# A minibinder for a Pseudomonadota lipocalin-like protein

A proline on a target loop was the most distinctive residue of this site, with side chains from two helices of the starting minibinder resting against it. Nearby, the binder's C-terminal tail lay across the target's strands. The target was a lipocalin-like domain-containing protein from Pseudomonadota, or possibly one domain of it.

Target sequence: MDLQTIFKRSVLVTAISACTLSAAARADAAAIDPAFVGTWTLVAADVQHPDGSRGRDYGAAPRGLMMIDAQGHYSVQIYKAERPKFVSGDKARGTPEEYKAAVMGSSTHTGTISVDQAKGALTFHIQNASFPNWEGEQQTRSFELKGGELSYRVVPRPNGDVPISIWRRLN

Starting binder sequence: GGFHLSKELIDELYAGVKRAARITTNPQERRENLQLARILREARALGEDTEIDEADIKSPRLRKGMKAAFQPPY

This is the structural model for those sequences.
Amino acid sequence: MDLQTIFKRSVLVTAISACTLSAAARADAAAIDPAFVGTWTLVAADVQHPDGSRGRDYGAAPRGLMMIDAQGHYSVQIYKAERPKFVSGDKARGTPEEYKAAVMGSSTHTGTISVDQAKGALTFHIQNASFPNWEGEQQTRSFELKGGELSYRVVPRPNGDVPISIWRRLN
Amino acid sequence: GGFHLSKELIDELYAGVKRAARITTNPQERRENLQLARILREARALGEDTEIDEADIKSPRLRKGMKAAFQPPY
């Protein structure tokens, strides 16, 4: 009996034991529903007002992309459609108004996402973001997933406004 | 802890919280919103950036909403 035959038998026994333990342990690690996995294009980044009207925080035609992989890594990029270029053409030489518009006209963050289907909630575990104050935050949203559209809502602001993001699956 | 608010944000929240109190049909929400409006009115009277003690906001709903008062990630 050679060394490779001994290794093959040991690997088989270990693999069987690992399969049963891995299935139990991986239930939470693979909890991201495949329905969320993929590439999403932005439909809206709006505010719902208490009187039923809508504000458009990112304008009428914002641009955005969200990617979620099977392990729950995600990237979100949202940009206001109308973002003025710096007159100087130099990123280091903007006016205060130009810097403010560039910052206020974007919402980008990456990290991991988890989904609680029973509560209808998703959570962004933000690792990096365009606005540094978001980094390290857990941002929970109630969601609705219908007909290839994913929408989610921030908790209401004290004035009753509700920020909402709407995404459509891109293929 | 507390909420460090700019003068501009205090003005915006004060107006919005009062408006929400007028619109709501829930008496408990109206009372809670009016209490927060009084806190914001006092902070607004300082005329400068100010810290509001989280403990002074008794409503869990409004404390959560105050945390969302900064621009959230979309």
């Amino acid at each position: 009996m050679d060394l490779q035959t001994i290794f093959k038998r040991s690997v088989l026994v270990t693999a069987i034991s690992a399969c049963t333990l891995s299935a139990a342990a991986r239930a939470d690690a693979a909890a991201i529903d495949p329905a969320f996995v993929g590439t999403w294009t932005l439909v809206a980044a709006d505010v719902q007002h208490p009187d039923g009207s809508r504000g458009r925080d990112y304008g009428a035609a914002p641009r955005g992309l969200m990617m979620i992989d099977a392990q729950g890594h995600y990237s979100v990029q949202i940009y206001k459609a109308e973002r003025p270029k710096f007159v100087s053409g130099d990123k280091a030489r903007g006016t205060p108004e130009e810097y403010k518009a560039a910052v206020m006209g974007s919402s980008t963050h990456t990290g991991t996402i988890s989904v609680d289907q029973a509560k209808g909630a998703l959570t962004f575990h933000i690792q990096n973001a365009s606005f540094p104050n978001w980094e390290g935050e857990q941002q929970t949203r109630s969601f609705e997933l219908k007909g290839g559209e994913l929408s989610y809502r921030v908790v209401p602001r004290p004035n009753g406004d509700v920020p909402i993001s709407i995404w459509r699956r891109l293929n | 802890g507390g909420f460090h608010l700019s003068k501009e944000l205090i003005d915006e929240l004060y107006a919005g919280v009062k408006r929400a109190a007028r619109i709501t049909t829930n008496p408990q929400e109206r009372r809670e919103n009016l209490q927060l409006a009084r806190i914001l009115r006092e902070a607004r009277a300082l005329g400068e950036d100010t810290e509001i003690d989280e403990a002074d906001i008794k409503s869990p709903r409004l404390r959560k909403g105050m945390k969302a008062a900064f621009q959230p990630p979309y």

All structures and binding outcomes here were computed, and none was measured. Each variant was compared with its parent, the best design up to that point. Replacements always refer to the binder.

## Helix 1 and the tail

A20L enlarged a helix 1 alanine that rested against target N159. Per the model, it probably lowered affinity, and it was set aside. The variant had no reliable placement on the target, and the alanine's contacts did not explain why.

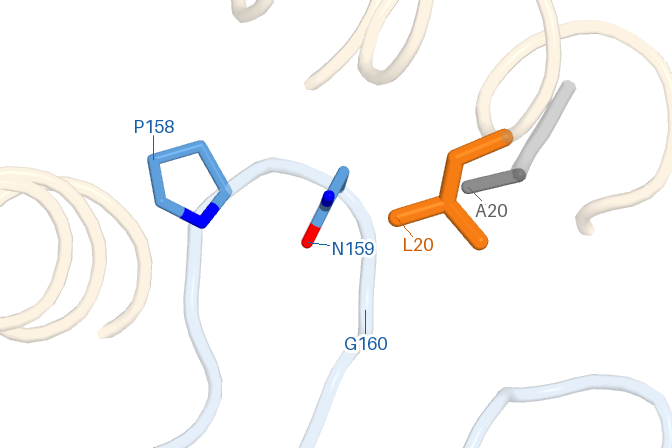
A20L near target P158, N159 and G160, with the old side chain in gray, the new one in orange and target residues in blue. Each close-up shows one of several predicted models, with close polar atoms joined by dashes; the description keeps to bonds found in a majority of the models.

A68K+Y74Q changed helix 3 and the tail together. A68 grazed target V154, V155 and R157. Y74 sat among target A45, D57, Y58, P163 and I164, hydrogen bonding to D57 and the D46 backbone, and through its own backbone to S107 and Y152. The predicted effect on binding was negative, and the pair was dropped. The binding geometry became uncertain. Removing a well-surrounded aromatic ring was a plausible cause, though the lysine could also have contributed.

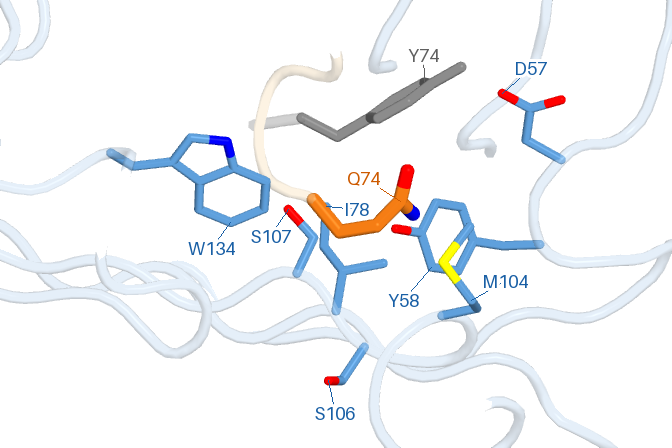
Y74Q, overlaid on the parent's pose, with target D57, Y58, I78, M104, S106, S107 and W134.

## Helix 3 beside the proline loop

L62V shortened a leucine that only brushed target P158. Predicted binding was lower, so the leucine stayed. The model could not place the variant with confidence. So faint a contact hardly accounted for this, but valine favors helices less than leucine does and may have unsettled helix 3.

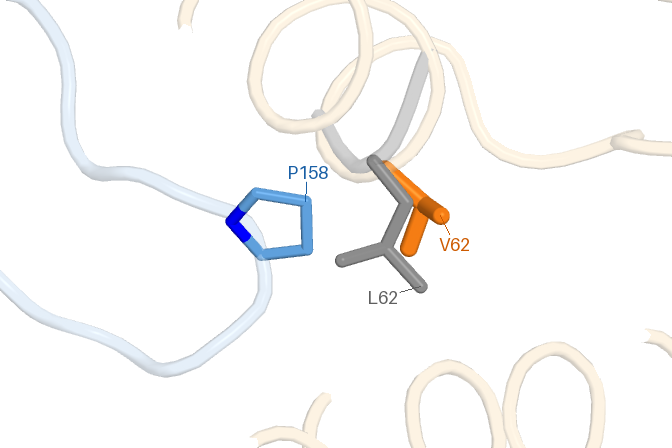
L62V, overlaid on the parent's pose, beside target P158.

L62N put a polar amide in place of the same leucine at the edge of target P158. This variant was expected to bind less tightly than the parent and was also dropped. Again no dependable pose emerged. Asparagine is also a poor helix former, so both results suggested that L62 supported the binder's own structure.

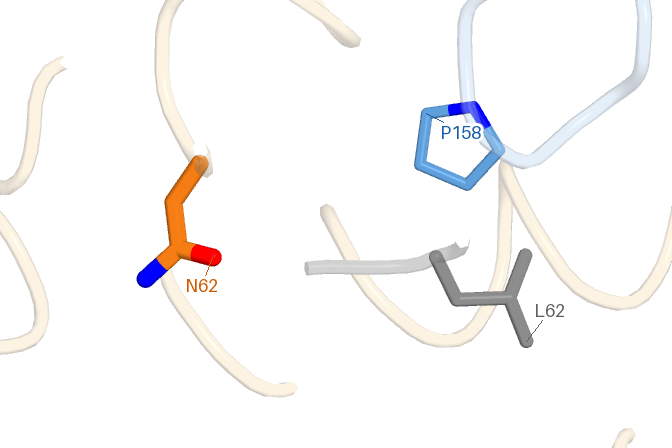
L62N, overlaid on the parent's pose, beside target P158.

G65A added a methyl group where glycine had skimmed target P156, R157 and P158. The predicted outcome was essentially no change in affinity, and the parent was retained. The alanine settled against target R157 and P158, and binder A69 also met P158. There was apparently room for the methyl, although the closer fit brought no clear benefit on its own.

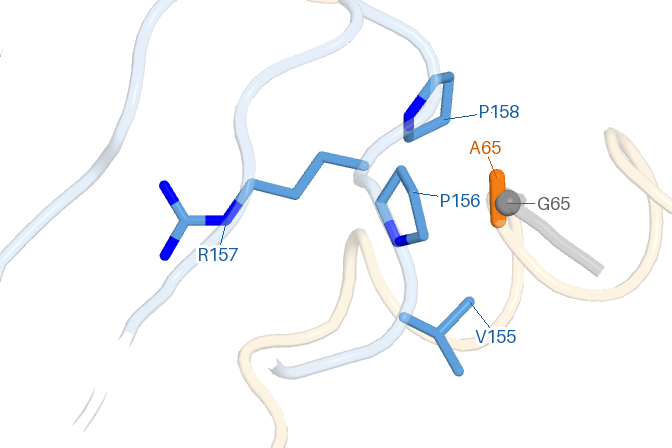
G65A with target V155, P156, R157 and P158.

K64E reversed the charge of a residue in marginal contact with target V155. Per the model, it probably left affinity about the same, and it was not adopted. Glutamate touched V155 just as lightly, suggesting that charge mattered little at this peripheral position.

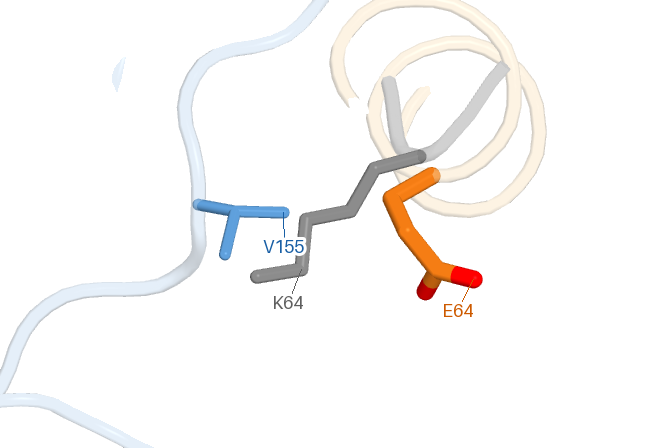
K64E beside target V155.

## The tail and the edge of helix 1

R19L+P73G replaced an arginine that grazed target N159 and a tail proline that lay against target H109, I126, W134 and Q139, with a backbone hydrogen bond to R141. The computed effect on binding was negative, and neither replacement was kept. The complex had no well-defined pose. Glycine would remove the proline's nonpolar surface and loosen the tail, but its effect could not be separated from that of R19L.

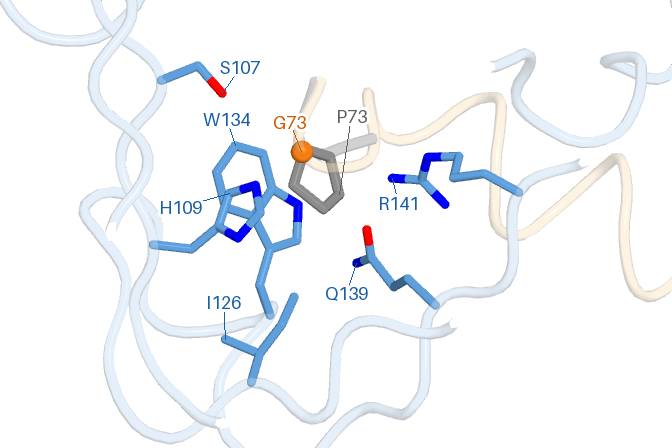
P73G with target S107, H109, I126, W134, Q139 and R141.

Y74N replaced only the terminal tyrosine, which occupied the pocket lined by target A45, Y58, P163 and I164 and hydrogen bonded to D57. Modelled binding was lower, and the parent stood. No reliable placement was found. Asparagine can form hydrogen bonds, but it was probably too small and polar to stand in for the ring.

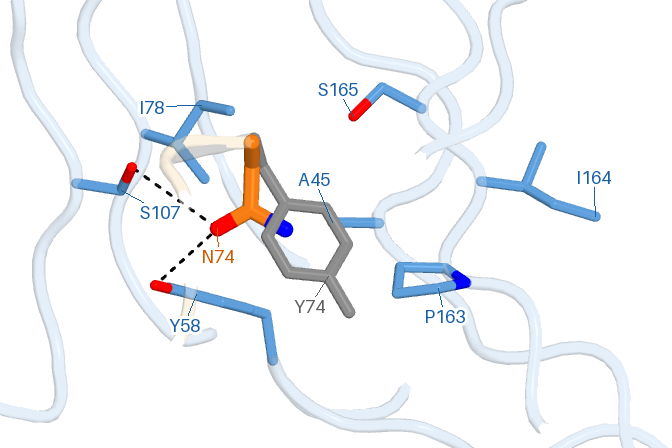
Y74N with target A45, Y58, I78, S107, P163, I164 and S165.

G16E introduced an acidic side chain at a helix 1 glycine that lightly touched target N159. The variant was expected to bind less tightly than the parent and was discarded. Its pose was uncertain. Crowding of the loop or repulsion from nearby target D161 were possible reasons.

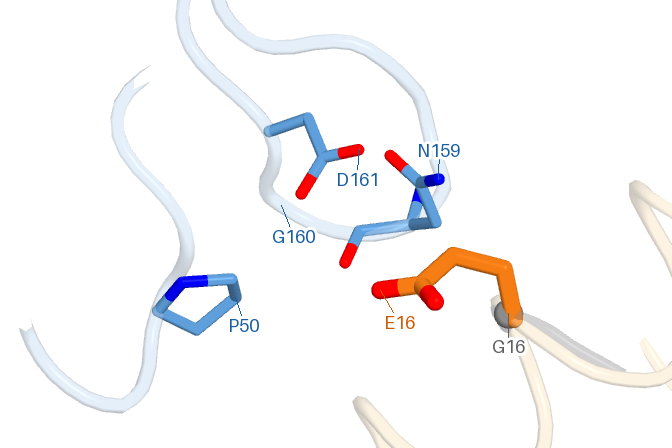
G16E, overlaid on the parent's pose, with target P50, N159, G160 and D161.

## Both helices around the loop

A20L+G65A combined replacements at the alanine against target N159 and the glycine skimming target P156, R157 and P158. The predicted outcome was a large gain of affinity, and this variant became the parent.

L20 reached target P50 and G160 as well as N159. Binder A65 and A69 lay against target P158, and binder A68 against V155, while Y74 lost its backbone hydrogen bond to target S107. Alone, A20L had been unfavorable and G65A neutral, so the gain belonged to the pair. Alanine may have steadied helix 3 against the loop in a position that let the leucine fit.

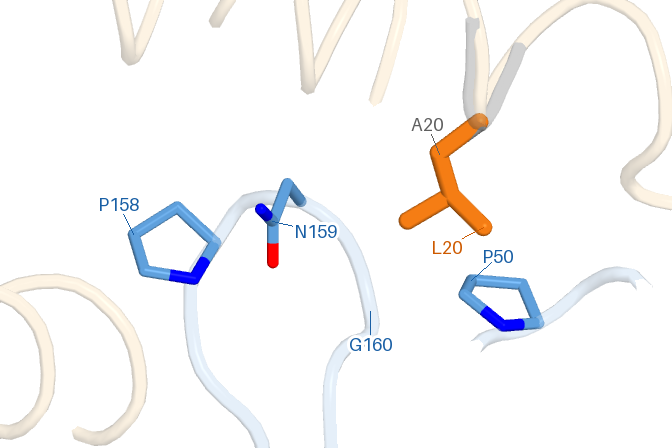
A20L, in the double variant, with target P50, P158, N159 and G160.

L20F+A65L enlarged both residues further. L20 had spanned target P50, N159 and G160, and A65 had rested on target P158. Per the model, the pair probably lowered affinity sharply, and it was abandoned. No convincing pose remained. Either side chain, or both, may have exceeded the space around the loop.

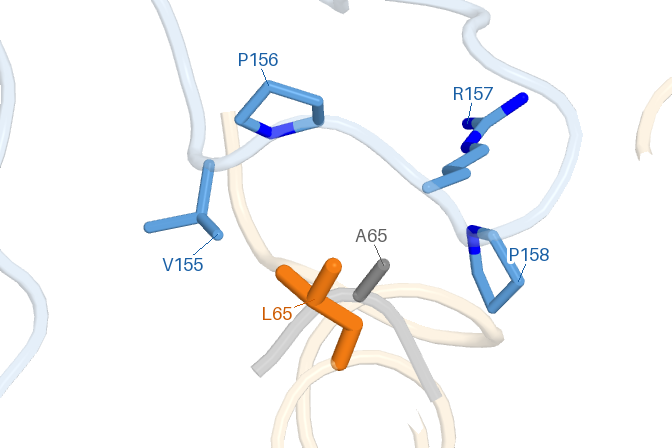
A65L with target V155, P156, R157 and P158.

## The terminal pocket and helix 3

Y74F removed the tyrosine's hydroxyl. In this parent, Y74 contacted target A45, D46, D57, Y58, P163 and I164. It hydrogen bonded to D57 and the D46 backbone, and through its own backbone to H109 and Y152. The predicted effect on binding was positive, and Y74F was carried forward.

F74 gave up D57 and the side-chain hydrogen bonds, added contact with target I78, and made backbone hydrogen bonds to target R141 and Y152. Binder Q71 traded its bond to target W134 for one to the Q138 backbone and leaned on Q139. In helix 3, A65 gained target R157 while A68 and A69 loosened their contacts. The largely nonpolar pocket seemed to prefer a plain ring, perhaps because the hydroxyl's bonds did not repay the cost of taking it out of water.

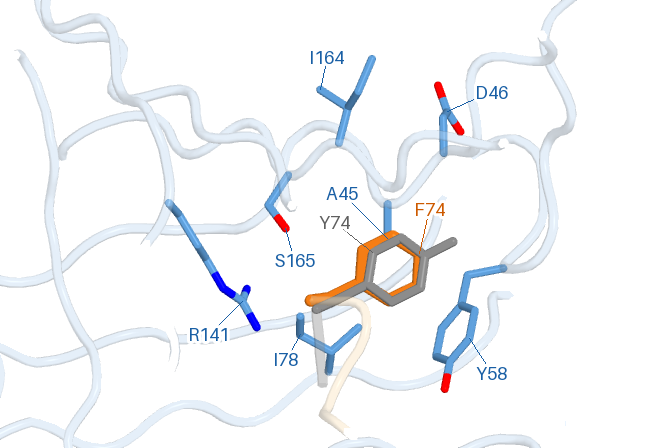
Y74F with target A45, D46, Y58, I78, R141, I164 and S165.

A69L+F74Y enlarged an alanine that now only grazed target P158 and restored the hydroxyl to the ring beside target Y58 and I78. Predicted binding was lower, and the parent was kept. L69 pressed against target P158, while Y74 regained its hydrogen bond to target D57 and lost I78. Binder Q71 returned to target W134, and binder P72 exchanged target H109 for V154. Given the preceding variant, tyrosine was the likelier cause, although both positions had changed.

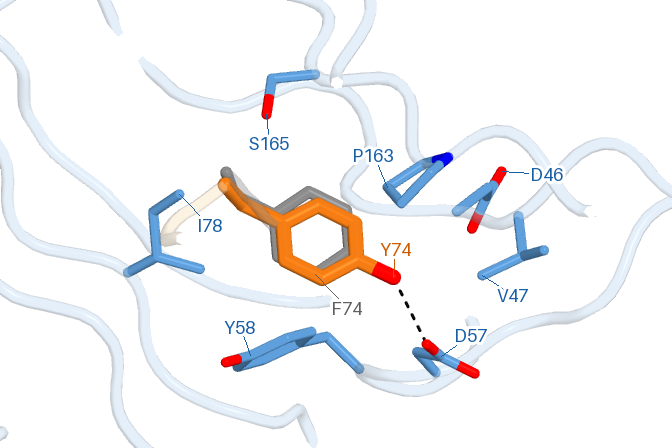
F74Y with target D46, V47, D57, Y58, I78, P163 and S165.

A65E placed a charge at the alanine nestled against target R157 and P158. The variant was expected to bind less tightly than the parent and was not kept. E65 touched target P156 and P158 but no longer R157, and binder F70 gained a backbone hydrogen bond to target W134. No salt bridge to the arginine appeared, so the glutamate probably brought bulk and an unpaired charge to a snug spot.

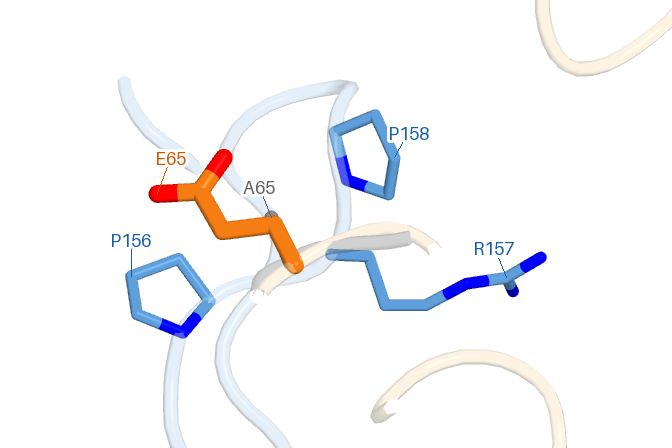
A65E with target P156, R157 and P158.

A69L alone replaced the alanine at the fringe of target P158, with F74 left in place. The predicted outcome was a gain of affinity, and the replacement was kept. L69 lay against both target R157 and P158, probably covering surface that alanine could not reach. This also pointed to F74Y as the source of the loss in A69L+F74Y.

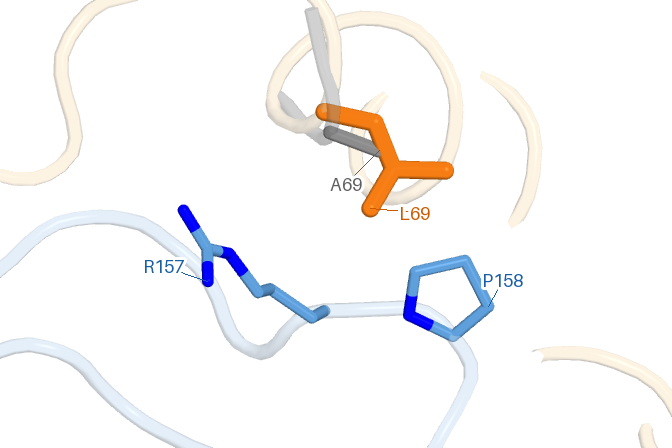
A69L with target R157 and P158.

## The assembled interface

The best design overall was A20L+G65A+A69L+Y74F. Its predicted binding was far better than that of the starting binder, and its interface was modelled with confidence.

Final binder sequence: GGFHLSKELIDELYAGVKRLARITTNPQERRENLQLARILREARALGEDTEIDEADIKSPRLRKAMKALFQPPF

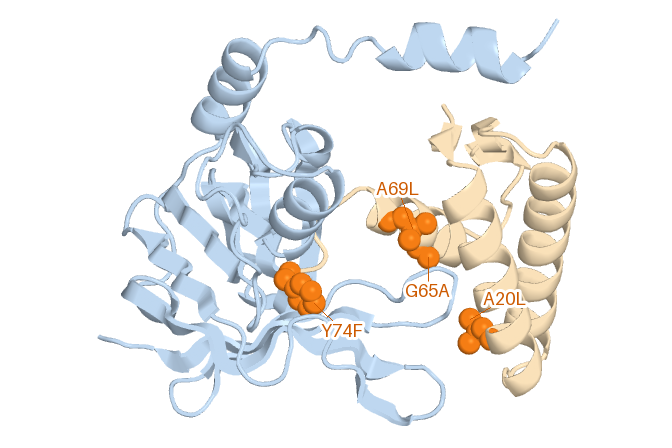
The final complex, with the target in pale blue, the binder in pale orange and side chains that differ from the start as orange spheres.

Around the target loop, the predictions favored nonpolar side chains matched to the available space. Binder L13, V17, A65, M66 and L69 enclosed target P158, while binder L20 and I23 reached target P50. Leucine suited position 69, and it suited position 20 when paired with a small alanine at 65.

In the tail, the predictions favored phenylalanine at 74, set among target A45, D46, Y58, I78, P163 and I164, with backbone hydrogen bonds to target R141, Y152 and S165. Binder P72 and P73 covered target W134, and binder Q71 hydrogen bonded to the target's Q138 backbone.

The predictions argued against small polar residues at 74, glutamate at 16 or 65, and valine or asparagine at 62. They also disfavored L20F+A65L, R19L+P73G and A68K+Y74Q, each tested only as a pair.